The target, the regulatory protein MarR from Clostridium pasteurianum: MDKKILFNKLITFTASVERTVQELSKDAKPDMVTPVQFSILQYITINKLVTLSQISHCEDISMSNASREIKKLENMDLIEKIDDIEDKRKQFIRLSRNGEIIMNTAFSHIESRFLNIINKLCENNLEDIYNAIDLLNHSLFIR

The starting binder, a 113-residue nanobody: QVQLVESGGGLVQPGRSLRLSCAASGYSIRDFAAAWYRQAPGKQRELVASITSSGITGYADSVKGRFTISRDNGKNTVYLQMNSLKPEDTAVYYCNVGVLAYWGQGTQVTVSS

The two are predicted to dock like this:
């Protein structure tokens, strides 16, 4: 196996993943939030409880920009802050109840689009896709 | 056939401990974040503890230092160790693994004299 060809195959694959994620997420974002805010909400939804530092790193934005977006989301009653008893400077962030309702709706739309894409696949193809994702998650991908 | 089954709840006296289990079947929890929630009568459901797929944990202030979330991917199970239980911990406890749809039926925890 030529490892440089494997690298080129991986880079092409990541572009396909980005395009697919964009298509799955099309029209799932609520009108009341910006794309950056929606990306932050998705991150919180997936991870359940996160810090401002994690959001800043994940979104590749400054701590001050992340803090401003979190303030806006809090004012919209989409997230809530939880103080760390041991270090009051460390705050955890979770979805509010309203945030959960909105994000459950958004992810249900994304799921529906995913199911439409895979509906034409036979059961063996689905199993192969599942196993391929497992392989990548436990070999190449940083988790 | 995908299920999450919570267990380990019960009636206990204040100051005692319980360990909750959330056993998943029909899929692997390995790649998913998991969380424990609770809902007391007349109150909103609240997040109690979370654990990422890599094992990073977070806690609500009301339980930090008393509760510990853990996961055993080999047993396909998420745990909540609850120490120094208080009457205000009385609730139905639910686990959630993944983003959508995989909630358990809940297990009742009652802390009273």
């Amino acid at each position: 196996m030529d490892k440089k060809i494997l690298f080129n195959k991986l880079i092409t694959f990541t572009a396909s993943v980005e395009r697919t994620v964009q298509e799955l997420s099309k029209d799932a974002k609520p009108d009341m939030v910006t794309p950056v805010q929606f990306s932050i909400l998705q991150y919180i939804t997936i991870n359940k409880l996160v810090t401002l530092s994690q959001i800043s790193h994940c979104e590749d934005i400054s701590m001050s920009n992340a803090s401003r977006e979190i303030k806006k989301l809090e004012n919209m009653d989409l997230i809530e802050k939880i103080d760390d008893i041991e270090d009051k400077r460390k705050q955890f962030i979770r979805l509010s109840r309203n945030g959960e309702i909105i994000m459950n709706t958004a992810f249900s739309h994304i799921e529906s689009r995913f199911l439409n894409i895979i509906n034409k696949l036979c059961e063996n193809n689905l199993e192969d896709i599942y196993n391929a994702i497992d392989l990548l998650n436990h070999s190449l991908f940083i988790r | 056939q995908v299920q999450l089954v919570e267990s380990g709840g019960g009636l206990v006296q204040p100051g005692r401990s319980l360990r909750l289990s959330c056993a998943a079947s029909g899929y692997s929890i390995r790649d998913f974040a998991a969380a424990w929630y609770r809902q007391a009568p007349g109150k909103q459901r609240e997040l109690v503890a979370s654990i990422t797929s890599s094992g990073i944990t977070g806690y609500a202030d009301s339980v930090k230092g008393r509760f510990t979330i853990s996961r055993d991917n080999g047993k396909n199970t998420v745990y909540l160790q609850m120490n120094s239980l208080k009457p205000e911990d009385t609730a139905v406890y639910y686990c959630n693994v993944g983003v959508l749809a995989y909630w358990g039926q809940g297990t009742q925890v009652t802390v009273s004299s």

The site took in the MarR helix ending at Asn47, the adjoining loop at Lys48 and Leu49, a strand carrying Phe92 and Arg94, the helical face around Phe107, and the C-terminal stretch from Asp134 to Arg143. The nanobody began with CDR1 against that stretch and Asn47, CDR3 against Ile46, Lys48 and Phe107, and its framework alongside the strand. Residues are numbered sequentially along each chain, not by an antibody scheme. All structures and binding effects here were computed, not measured.

The first design, D31F in CDR1, reduced predicted binding. The binder's Asp31 had formed a salt bridge with MarR's Arg143 and hydrogen bonds to His138 and Arg143, though it lay near the like-charged Asp134. Phenylalanine rested against Asn137, His138 and Arg143 without those polar bonds, which were apparently worth more than relief from the repulsion.

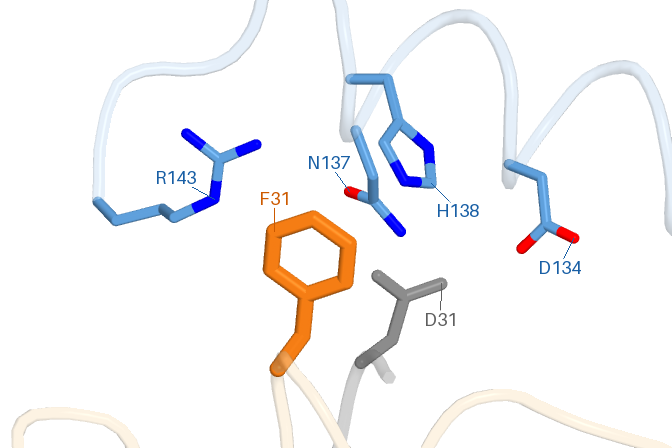
D31F beside MarR's Asp134, Asn137, His138 and Arg143, with the old side chain gray, the new one orange and target residues blue. Here and below, any dashes link polar atoms that lie close in one sampled model; some don't hold up in repeat predictions, and the text doesn't count them.

With R30T, next door, the modelled interaction got weaker. The binder's Arg30 had lain against MarR's His138 and hydrogen-bonded to it, whereas threonine only grazed His138 and Arg143. The shorter side chain probably lacked the reach.

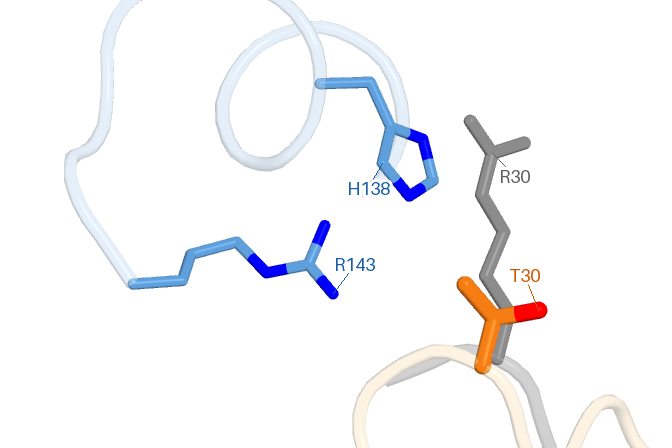
R30T with the target's His138 and Arg143.

S54E in CDR2 left predicted binding essentially unchanged. Serine had just brushed MarR's Arg143; glutamate made fuller contact but no salt bridge, and the binder's Asp31 lost its packing against Asn137. Gain and loss may have cancelled, and the starting sequence remained the best design so far.

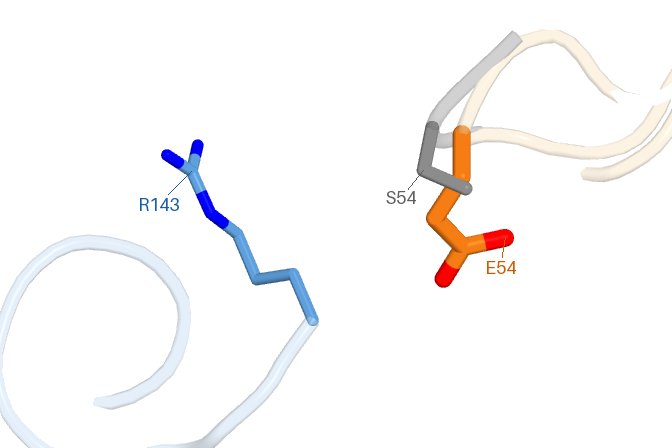
S54E with the target's Arg143.

D31T was far inferior by the score. The complex could no longer be modelled reliably, so there were no new contacts to read. Threonine cannot reproduce aspartate's salt bridge to MarR's Arg143, but neither could phenylalanine, and why this swap cost so much more was unclear.

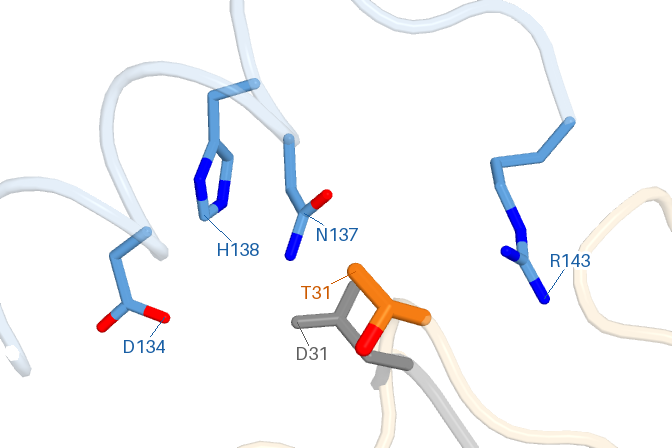
D31T with the target's Asp134, Asn137, His138 and Arg143.

In CDR3, V99I made no real difference to predicted binding and was not kept. Isoleucine sat against MarR's Ile46 and Phe107 just as valine had, while the binder's Asp31 slipped away from Asn137. This hydrophobic patch seemed to accept either branched side chain without rewarding the extra carbon.

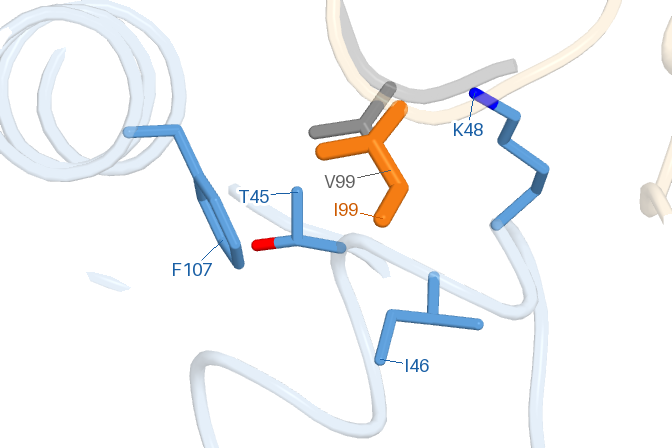
V99I with the target's Thr45, Ile46, Lys48 and Phe107.

The swap G98Q sharply weakened the modelled interaction. The binder's Gly98 had made a backbone hydrogen bond with MarR's Lys48, and with glutamine no dependable binding arrangement emerged. The loop may need glycine's conformational freedom, or its small size, to present that backbone.

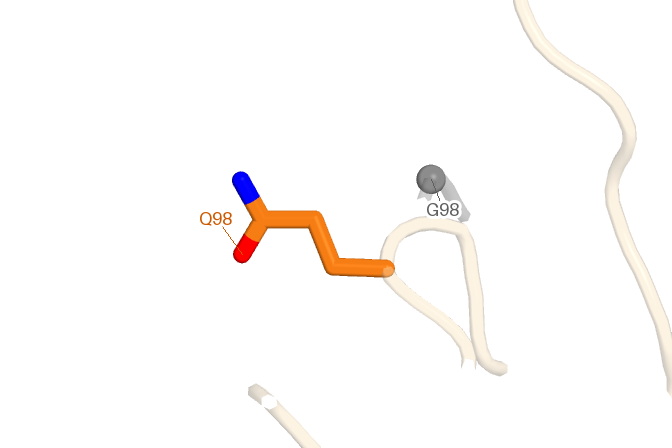
G98Q laid onto the earlier design's pose, with no target residue near enough to be drawn.

S53P in CDR2 improved predicted binding. Serine had only skimmed MarR's Arg143, and proline made no consistent contact with the target, so its contacts did not explain the gain. Proline restricts the backbone and may have steadied the loop in a useful shape. This became the best design so far, and the following swaps were made on it.

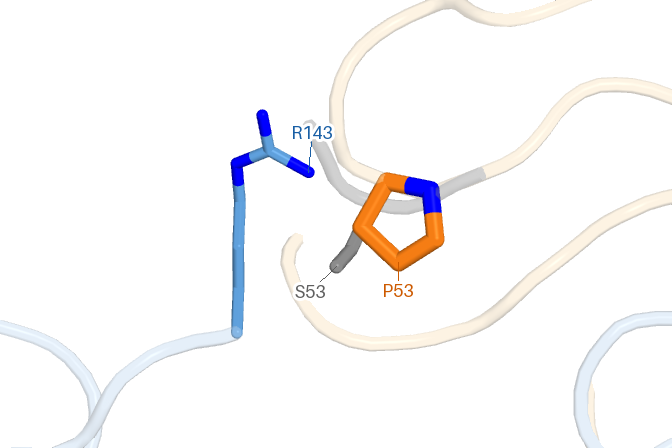
S53P with the target's Arg143.

Adding G58Y, also in CDR2, gave a design inferior by the score. Glycine had scarcely reached MarR's Leu49 and Phe92, while tyrosine pressed against both and against Ile82. But the binder's framework Leu47 lost its backbone hydrogen bond to MarR's Arg94, suggesting that the ring gained hydrophobic contact by nudging the framework out of place.

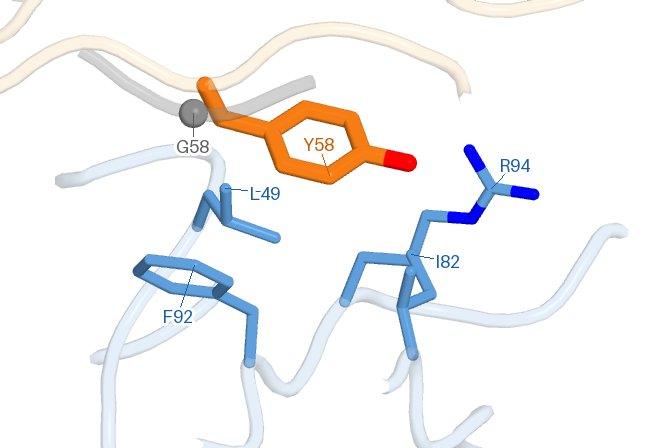
G58Y with the target's Leu49, Ile82, Phe92 and Arg94.

Predicted binding was reduced by D31Y. In the proline-containing design, the binder's Asp31 hydrogen-bonded to MarR's His138, still near Asp134. Tyrosine lay against Asn137 instead, and the neighbouring Arg30 also lost its hold on His138. With phenylalanine, threonine and tyrosine all faring worse, the position appeared to favor a compact carboxylate that could accept hydrogen bonds.

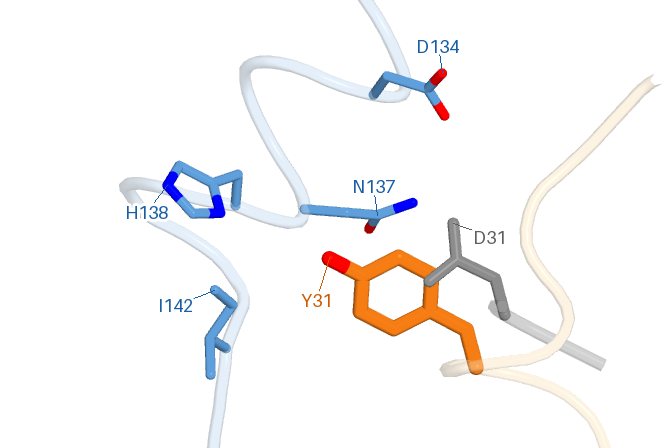
D31Y with the target's Asp134, Asn137, His138 and Ile142.

L100F in CDR3 scored about level with the best design so far and was not carried forward. Phenylalanine met MarR's Phe107 and Glu111, as leucine had. The surface there evidently had room for a ring but offered it nothing extra.

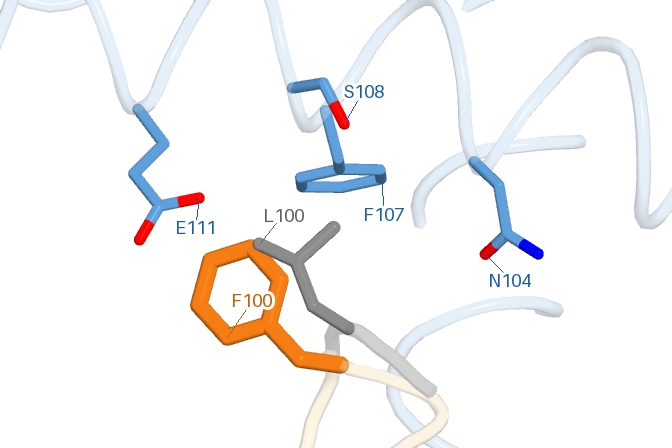
L100F with the target's Asn104, Phe107, Ser108 and Glu111.

The modelled interaction became much weaker with A33R in CDR1. The binder's Ala33 had nestled against MarR's Asn47 and Lys48, and the arginine variant could not be placed on the target with confidence. A long, positive side chain was probably hard to fit in so close an approach, especially beside a lysine.

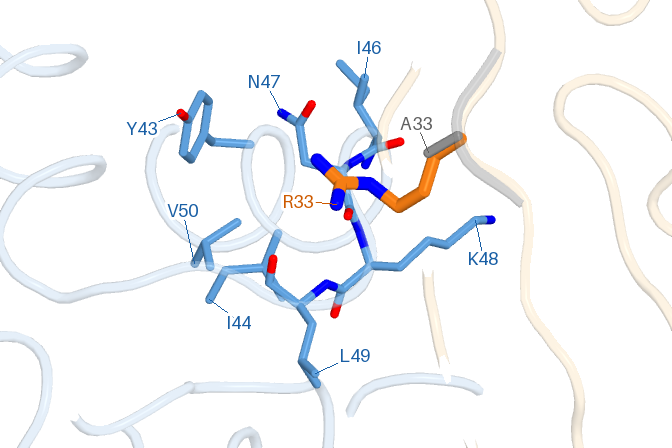
A33R laid onto the earlier design's pose, with the target's Tyr43, Ile44, Ile46, Asn47, Lys48, Leu49 and Val50.

A34W, one residue along, strengthened the modelled interaction. Tryptophan, like alanine, had only marginal contact with MarR's Lys48. The changes came elsewhere in CDR1, where Tyr27 now lay against MarR's Tyr130 and Arg30 gained a salt bridge with Asp134. This position usually faces into the nanobody core, so the larger side chain may have repositioned the loop from beneath. The design carrying S53P+A34W became the best design so far.

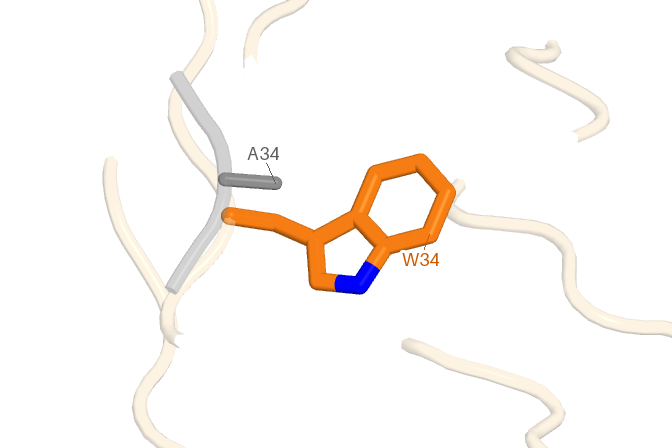
A34W, with no target residue near enough to be drawn.

On that background, A33G greatly reduced predicted binding. Glycine removed the methyl group that had touched MarR's Asn47 and Lys48, and no trustworthy model of the complex resulted. Since arginine had also been costly, the position seemed to call for a close fit, with a small side chain filling the gap and perhaps keeping the backbone firm.

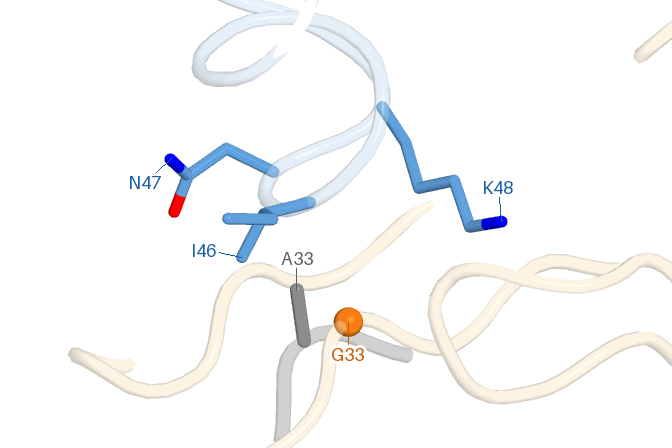
A33G with the target's Ile46, Asn47 and Lys48.

T52L in CDR2 came out inferior by the score. Threonine had been at the edge of contact with MarR's Asn47, and leucine leaned on it more fully. The contacts showed no loss to account for this, though a hydrophobic side chain may be a poor partner for a polar amide.

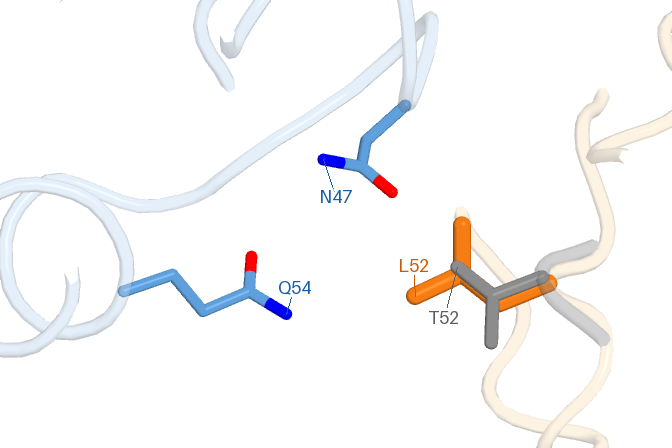
T52L with the target's Asn47 and Gln54.

N96W, at the base of CDR3, cut predicted binding severely. The binder's Asn96 had hydrogen-bonded to MarR's Lys48 in the starting design and by now touched it only lightly. With tryptophan, the binder's position on the target became uncertain, plausibly because the ring crowded the space around that lysine.

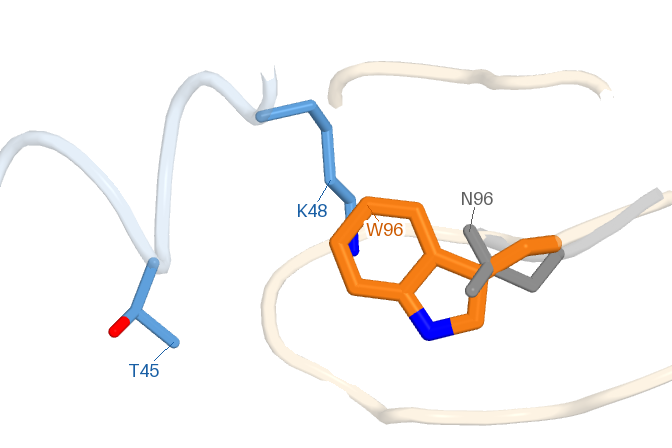
N96W laid onto the earlier design's pose, with the target's Thr45 and Lys48.

With N96D the modelled interaction was weaker. Aspartate turned the light contact with MarR's Lys48 into a salt bridge, and the binder's Asp61 and Val99 picked up Ile85 and Thr45 respectively. However, its Ala33 lost Lys48 and its Ser50 lost Leu49. Taken with tryptophan, this suggested that the fit around the lysine was easily disturbed by either bulk or charge.

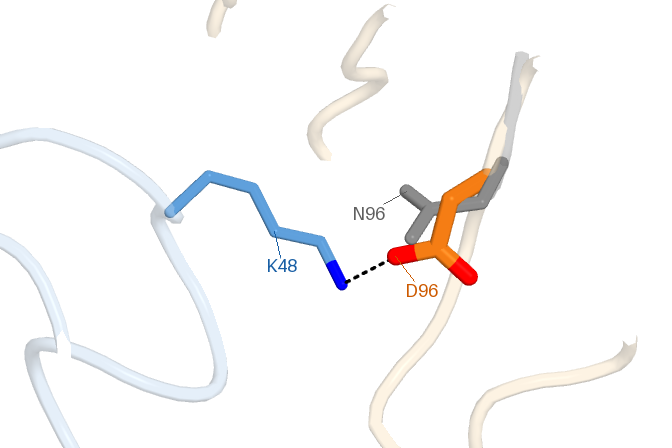
N96D with the target's Lys48.

The best design overall carried S53P+A34W and was far superior to the start by the score, although its predicted interface was only moderately confident.

Its sequence: QVQLVESGGGLVQPGRSLRLSCAASGYSIRDFAWAWYRQAPGKQRELVASITPSGITGYADSVKGRFTISRDNGKNTVYLQMNSLKPEDTAVYYCNVGVLAYWGQGTQVTVSS

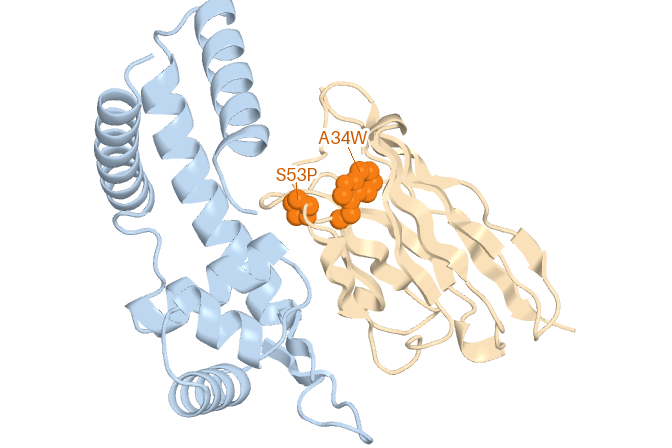
The final complex, with MarR pale blue, the nanobody pale orange and the side chains that differ from the start as orange spheres.

Against this target, the predictions favor a polar CDR1 facing the C-terminal stretch. The binder's Arg30 supplied the reach and charge for MarR's Asp134 and His138, and its Asp31 paired with Arg143 and hydrogen-bonded to Asn137 and His138. Tyr27 extended that edge to MarR's Glu127 and Tyr130. Around the target's Asn47, Lys48 and Leu49, the models prefer small binder residues: alanine at 33, glycine at 98 and neutral asparagine at 96. The target's Ile46 and Phe107 call for hydrophobic partners, with valine or isoleucine at binder position 99 and leucine or phenylalanine at 100 serving about equally. The backbone hydrogen bond from framework Leu47 to MarR's Arg94 also looks worth preserving.

The predictions argue against shortening Arg30, trading Asp31 for a neutral residue, enlarging or removing the side chain of Ala33, and adding bulk at 52, 58, 96 or 98. Even a new salt bridge to MarR's Lys48 did not help when neighbouring contacts were lost. What they favor instead is proline at 53 and tryptophan at 34, which made little or no contact with MarR and probably helped by shaping the binder's own loops.